Q: What chemical problem does this site pose for a binder?

A: The target, a PilZ domain-containing protein from Psychromonas, presents a helix and nearby loops where greasy side chains lie among charged and polar ones. A binder has to cover the former while accommodating the latter. All the structures and binding effects here come from computation rather than measurement.

Q: The target sequence is: MKDKREFPPIHPIGYCILSREGATDLETWQSNILEITAQGASIQCPDNWPGIQNDNVRMTLILEGEDIELKLSGIIMHQQPGVLGINFLSLNLDSAAHLQRVIELDIAKKIKNNESINA

The starting minibinder is: SPEKKLINKEEQKKIAEEVKEELKKLSPSYVEFFKKNLENVPEEVPEEEFKEFLEATKRLYELYEREEKLQ

The predicted pose of the binder on its target:
Amino acid sequence: MKDKREFPPIHPIGYCILSREGATDLETWQSNILEITAQGASIQCPDNWPGIQNDNVRMTLILEGEDIELKLSGIIMHQQPGVLGINFLSLNLDSAAHLQRVIELDIAKKIKNNESINA
Amino acid sequence: SPEKKLINKEEQKKIAEEVKEELKKLSPSYVEFFKKNLENVPEEVPEEEFKEFLEATKRLYELYEREEKLQ
Repeated sequence: MKDKREFPPIHPIGYCILSREGATDLETWQSNILEITAQGASIQCPDNWPGIQNDNVRMTLILEGEDIELKLSGIIMHQQPGVLGINFLSLNLDSAAHLQRVIELDIAKKIKNNESINA
Repeated sequence: SPEKKLINKEEQKKIAEEVKEELKKLSPSYVEFFKKNLENVPEEVPEEEFKEFLEATKRLYELYEREEKLQ
């Protein structure tokens, strides 16, 4: 059963840099972001990703233009072919608030675009 | 930079109660989502950062409600 998200996700253009919490090396993996909500993200599963469900991860979300860089921690909730589902851990409140701001701006942009089409 | 007062989980719940009541006026389902979100906050956090996080949450849920009404 997938995450019980009740709010529509956003689909920003960007990528995620993953590392495993507690690993002794500095290995990272990179892949495209599929969906973001305030509680989590789904990303393409990186090539050769060694993690499993319930692993703690560190994430850097880099959104188009590289003006927005969000550093978050999370936990792998599920792995399906091609997709990782990750819930965020709100270990850094500044990053969590920034994420909510990013989502807010995306929704506001969609509303503005709709108003322009109907004007 | 000056040290901010740290607050624990019990203090977080007390401060969050006002926002919870505001979200309840919008929809009971927002309250459930808000409670889950609070569980992921660390055991101790700076009070001012916590308040800023709560205000960002409130703005986002109000925007979702506004978008829902435009449907």

How do they meet?

A: The binder's third helix lies along the target from Leu93 to Ile111, while its second helix reaches the target's Phe7 and Gln39. This design is the initial running best, and each variant is made from the running best of the moment.

Q: Is the variant with L60M and Y61G predicted to bind more tightly than the running best?

A: No, predicted binding is far weaker. In the third helix, Leu60 rests against the target's Gln100, Ile103 and Glu104, and Tyr61 against its Phe7. The variant has no reliable pose. Glycine removes a ring and may loosen the helix, but neither swap is tested alone.

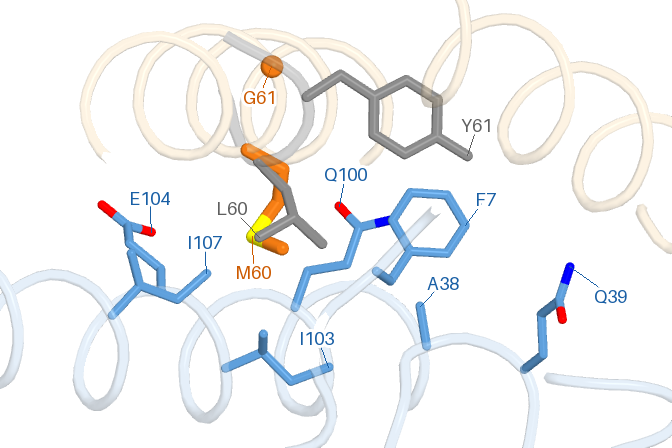
L60M and Y61G near the target's Phe7, Gln100, Ile103 and Glu104, with old side chains gray, new ones orange and target residues blue. In every panel, a dashed line is a polar contact in that particular model; a bond that most other predictions lack is treated as absent in the text.

Q: Do F33V, A56E and Y64I weaken predicted binding?

A: Yes, greatly. The binder's Phe33 and Tyr64 both touch the target's Phe7, and Ala56 sits against its Ala97. No dependable placement emerges. Losing two rings around Phe7 could explain that, as could putting a charge at position 56.

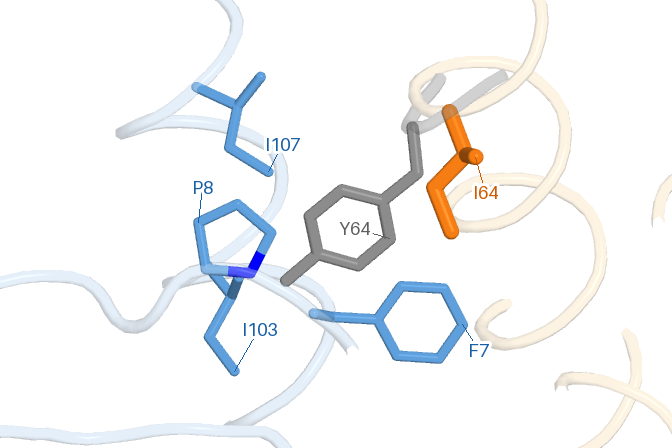
Y64I, overlaid on the earlier pose, beside the target's Phe7, Pro8, Ile103 and Ile107.

Q: Is the Y64W variant expected to be worse at binding than the running best?

A: Yes, far worse. Tyr64 nestles among the target's Phe7, Pro8 and Ile107, and with tryptophan the pose becomes uncertain. Being aromatic is evidently not enough; the double ring may be the wrong shape for this space.

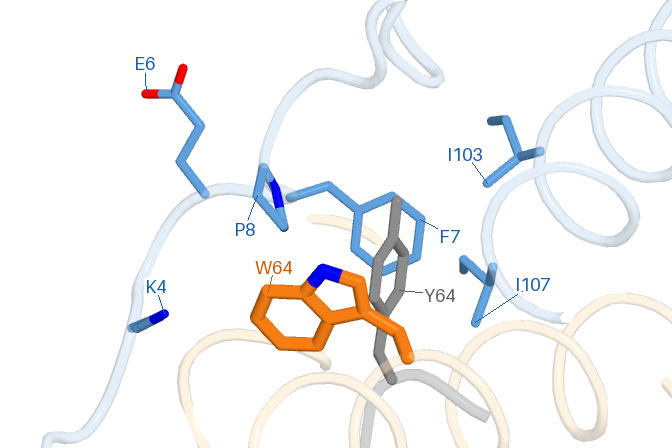
Y64W with the target's Phe7, Pro8, Ile103 and Ile107.

Q: Do K36R and F50G give tighter modelled binding?

A: No, it is much weaker, with no settled pose. Lys36, in the second helix, has no lasting target contact, whereas Phe50, in the third, touches the target's Leu93. Trading that ring for a flexible glycine is the likelier cause, though the swaps are not separated.

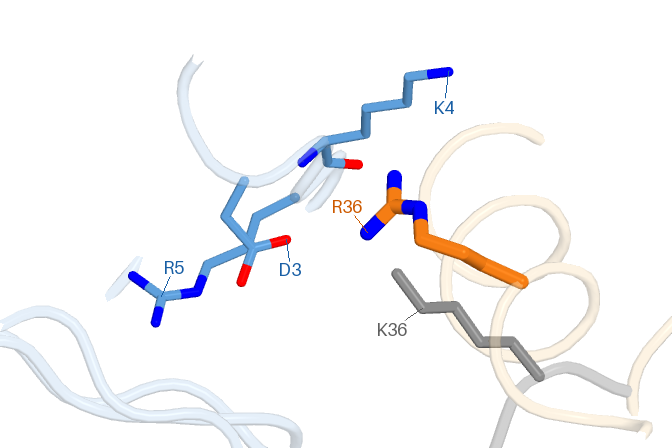
K36R, overlaid on the earlier pose, near the target's Asp3, Lys4 and Arg5.

Q: Do E67Y and E68K weaken predicted binding?

A: No, they strengthen it, and both carry forward. Near the end of the third helix, Glu67 lies against the target's Ile107 and Ile111; tyrosine keeps both and adds Pro8 and Lys110. Glu68 has no steady partner, but lysine forms a salt bridge with the target's Glu6 and touches Pro8. The binder's Ser29 and Tyr30 also engage Glu6. A ring on greasy surface and a complementary charge could each contribute.

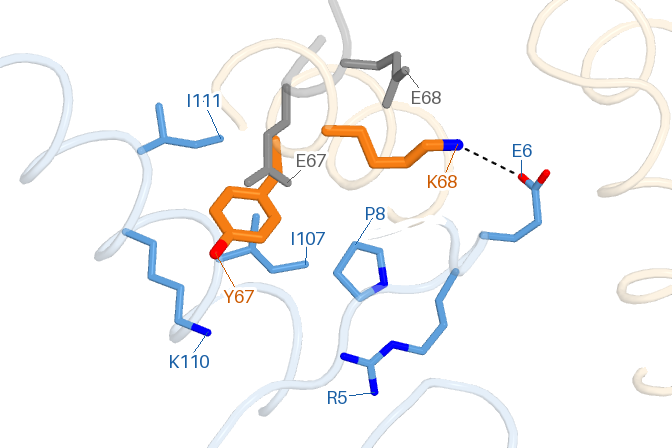
E67Y and E68K with the target's Glu6, Pro8, Ile107, Lys110 and Ile111.

Q: Is the variant with A56E and L60H a worse binder in the predictions?

A: Yes, by a wide margin. His60 keeps leucine's neighbours and adds a hydrogen bond to the target's Glu104, while Glu56, like the alanine, only grazes the target. However, the binder's Arg59 loses its salt bridge to Glu104, and Tyr67 leaves the target's Ile111. One new hydrogen bond apparently cannot offset the disruption.

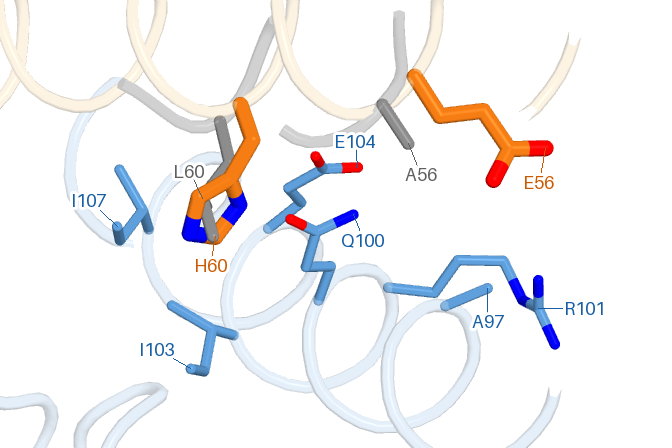
L60H and A56E with the target's Ala97, Gln100, Arg101, Ile103 and Glu104.

Q: Is L60A expected to tighten binding?

A: No, predicted binding is far weaker, and the binder finds no convincing position. A lone methyl group probably cannot fill the space that leucine occupies between the target's Gln100, Ile103 and Glu104.

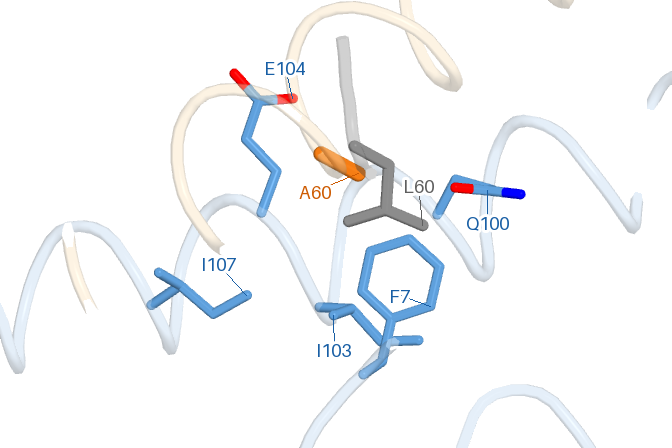
L60A with the target's Gln100, Ile103 and Glu104.

Q: Do R59K and Y64L weaken computed binding?

A: Yes, severely. Arg59 pairs with the target's Glu104, and Tyr64 now contacts its Phe7, Pro8, Ala38, Ile103 and Ile107. The variant's placement is unreliable. Lysine keeps the charge but offers different hydrogen bonding, and leucine lacks the ring's reach, so either could be responsible.

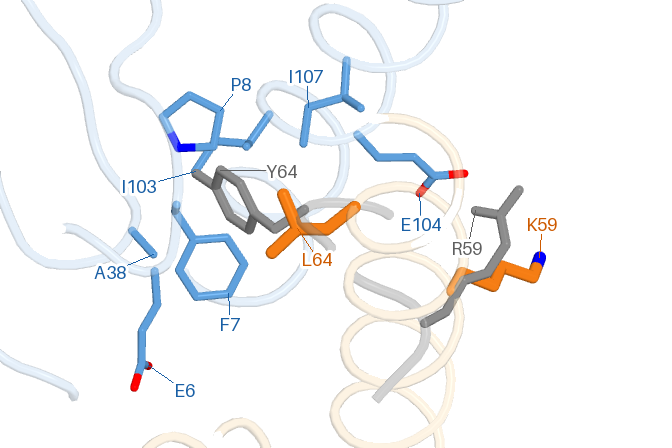
Y64L and R59K with the target's Phe7, Pro8, Ile103, Glu104 and Ile107.

Q: Is the variant with F50D and Y64H predicted to be worse than the running best?

A: Yes, much worse, and no trustworthy pose results. Phe50 only brushes the target's Leu93 here, but aspartate would bring a charge near that greasy residue. Histidine offers a smaller, more polar ring to the largely nonpolar pocket around Tyr64. Both may cost something.

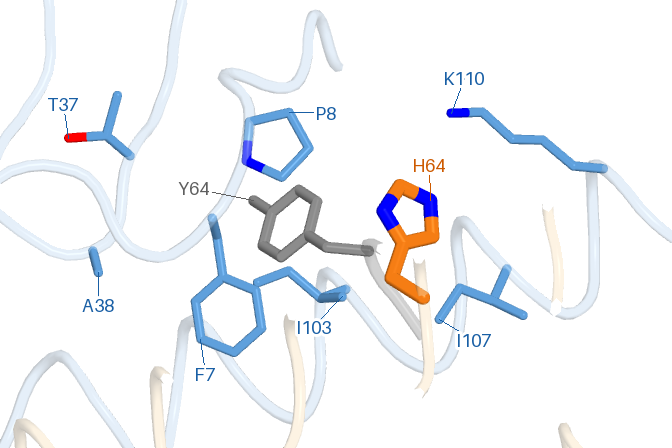
Y64H with the target's Phe7, Pro8, Ala38, Ile103 and Ile107.

Q: Do I15L, N40D and L63V give tighter predicted binding?

A: Yes, they do, and all three carry forward. Position 15, in the first helix, has no steady target contact either way. In the second helix, Asp40 gives up asparagine's contact with the target's Leu89. In the third, Leu63 touches only the target's Glu104, whereas valine also reaches Ile107 and Ala108. That closer fit is a plausible explanation, but no variant isolates it.

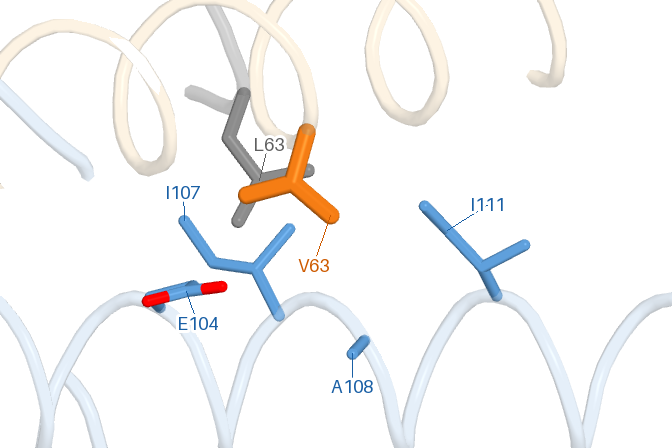
L63V with the target's Glu104, Ile107, Ala108 and Ile111.

Q: Does Y67L weaken modelled binding?

A: Yes, greatly. Tyr67 spans the target's Ile107, Lys110 and Ile111. Leucine picks up Pro8 but loses Ile111, the binder shifts, and its Val63 parts from the target's Ala108. The long, flat ring seems to brace this end in a way that greasiness alone does not.

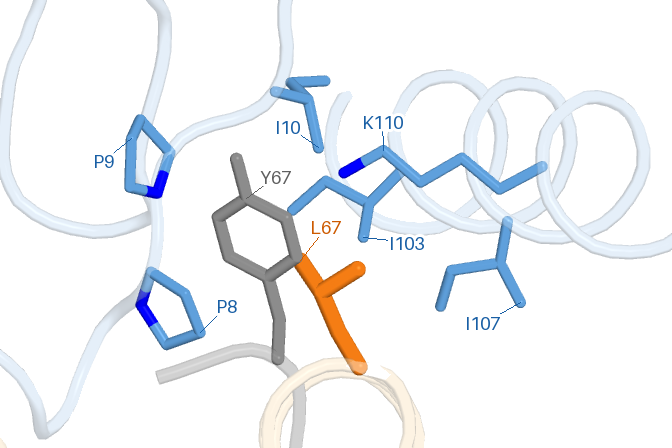
Y67L, with the old binder overlaid on the new pose, near the target's Pro8, Ile107 and Lys110.

Q: Is the variant with F53T, T57N and L60N expected to be a worse binder?

A: Yes, far worse, with no credible pose. Phe53 covers the target's Leu93 and Ala96, Thr57 hydrogen-bonds to its Gln100, and Leu60 now touches its Phe7 as well. Together the swaps probably strip too much nonpolar surface from the third helix, though their separate effects are unknown.

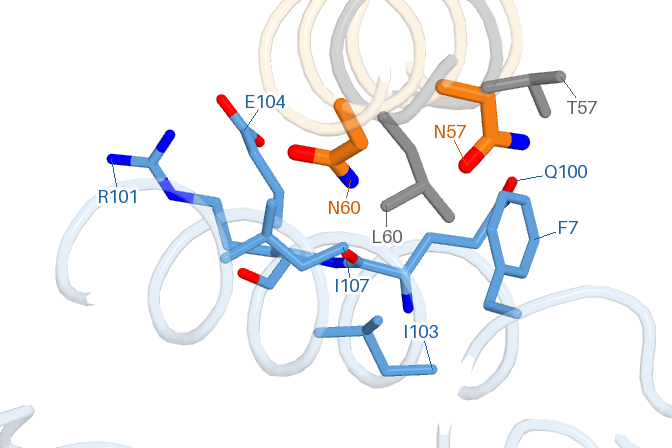
L60N and T57N, overlaid on the earlier pose, near the target's Phe7, Gln100, Ile103 and Glu104.

Q: Do F53M and A56Y tighten predicted binding?

A: No, it is weaker. Met53 keeps the target's Leu93 but loses Ala96. Tyr56 retains alanine's contact with the target's Ala97 and extends to Arg101. The added reach may not repay the lost ring at 53, or tyrosine may be too bulky where the helices approach.

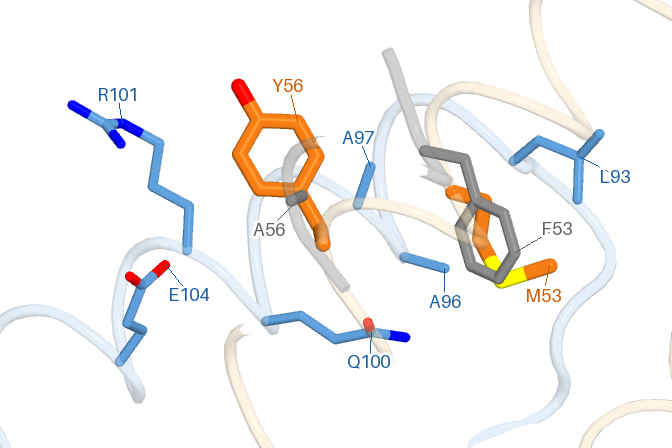
F53M and A56Y with the target's Leu93, Ala96, Ala97 and Arg101.

Q: Does R59V weaken computed binding?

A: Yes, sharply, and the pose is left unresolved. Arg59 lies against the target's Glu104 and forms a salt bridge with it. Valine is short and uncharged, so the result suggests that this pairing is an important anchor.

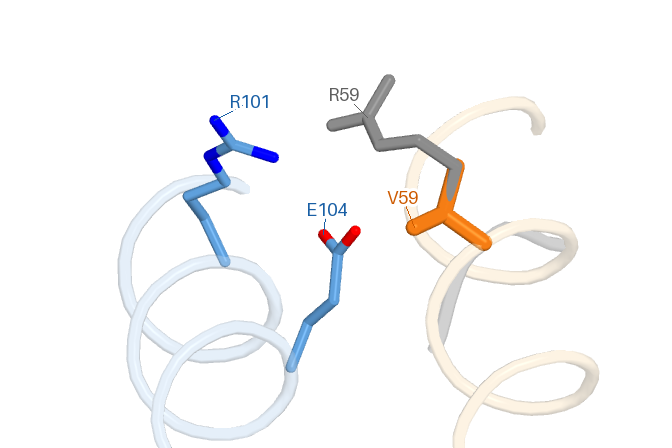
R59V, overlaid on the earlier pose, near the target's Arg101 and Glu104.

Q: Is the E49H variant predicted to be worse at binding?

A: Yes, it is worse. Glu49, early in the third helix, rests on the target's Leu93. Histidine only skims Leu93 and Asp94, and the binder shifts. Removing an acid near Asp94 might seem helpful, but the lost packing may matter more.

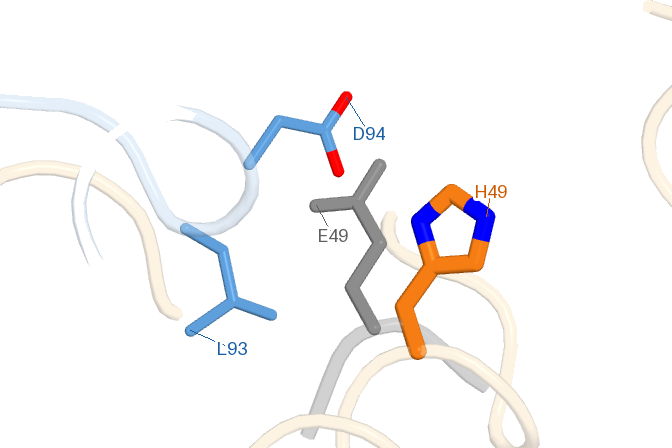
E49H with the target's Leu93 and Asp94.

Q: Is F50Y expected to give tighter binding?

A: No, predicted binding is weaker. Both rings touch the target's Leu93, and the binder's Tyr64 even gains a hydrogen bond to the backbone of the target's Glu6. The contacts do not explain this decline.

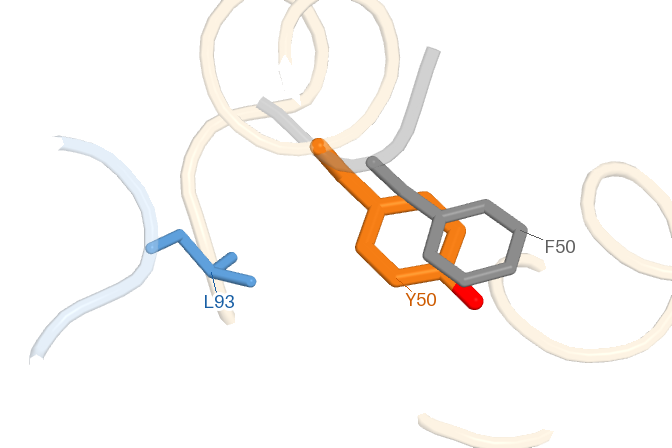
F50Y beside the target's Leu93.

Q: Does Y61K weaken modelled binding?

A: Yes, it does. Tyr61 leans on the target's Phe7, while lysine finds no steady partner. The binder moves, its Tyr30 gains a hydrogen bond to the target's Gln100, and its Tyr64 loses Ile107. The ring at 61 probably helps hold the alignment.

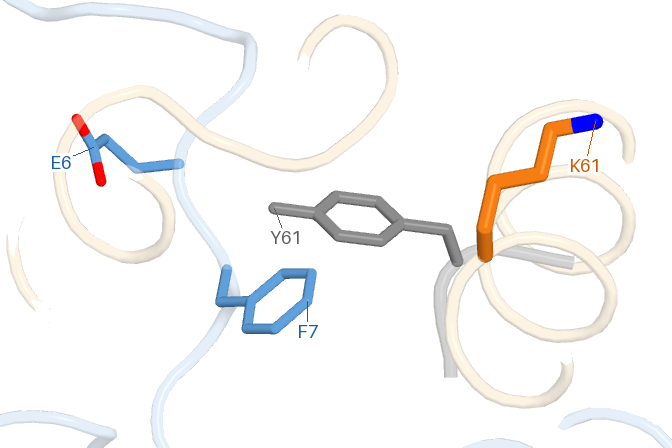
Y61K near the target's Glu6 and Phe7.

Q: Is the L60V variant worse than the running best in predicted binding?

A: No, it is better, and the swap is kept. Valine gives up leucine's contact with the target's Phe7 but retains Gln100, Ile103 and Glu104. The binder's Asn37 gains a backbone hydrogen bond with the target's Ser90 and its Asp40 meets Leu89, although Glu49 comes close to the like-charged Asp94. Valine may let the binder settle closer while still filling space that alanine leaves empty.

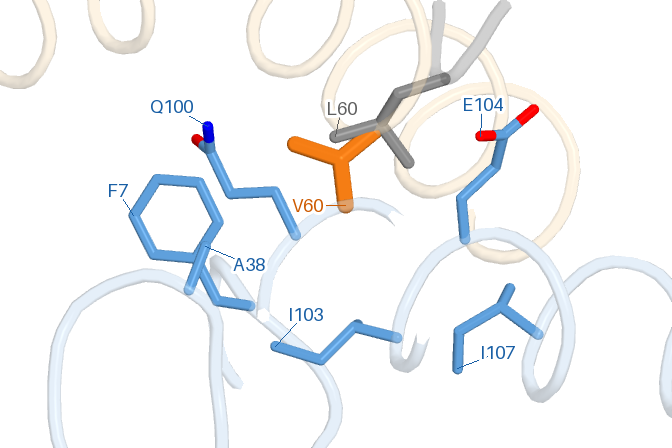
L60V with the target's Phe7, Gln100, Ile103 and Glu104.

Q: Which design is best overall?

A: The one carrying I15L, N40D, L60V, L63V, E67Y and E68K. It is predicted to bind far better than the start, with a confidently modelled interface.

Its sequence is: SPEKKLINKEEQKKLAEEVKEELKKLSPSYVEFFKKNLEDVPEEVPEEEFKEFLEATKRVYEVYERYKKLQ

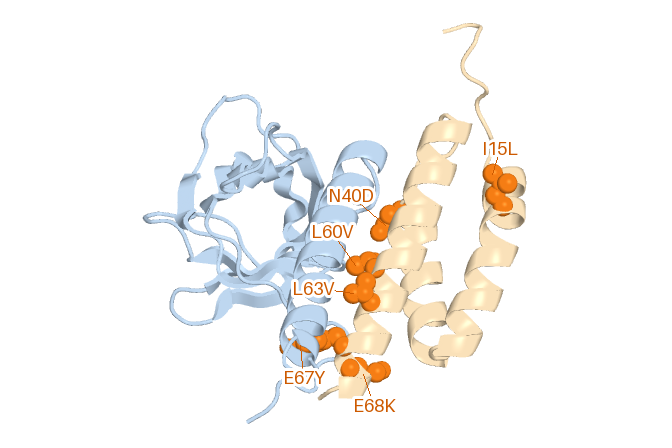
The final complex, with the target pale blue, the binder pale orange and side chains that differ from the start as orange spheres.

Q: What does this target want from a binder?

A: The predictions favor a helix whose side chains are closely sized to the surface. Valine at binder position 60 suits the target's Gln100, Ile103 and Glu104, and valine at 63, tested only with other swaps, reaches Ile107 and Ala108. Tyrosines at 61 and 64 flank the target's Phe7, and another at 67 covers Ile107 through Ile111. Phenylalanines at 50 and 53 meet its Leu93, with Glu49 alongside. Among the polar contacts, Arg59 pairs with the target's Glu104, Thr57 with Gln100, and Lys68 with Glu6.

The predictions disfavor alanine at 60, tryptophan at 64, leucine at 67, lysine at 61, valine at 59, histidine at 49 and even an added hydroxyl at 50. Glycine in the third helix, polar residues at 60 and larger residues at 56 also fare poorly, though only combined swaps support those cautions.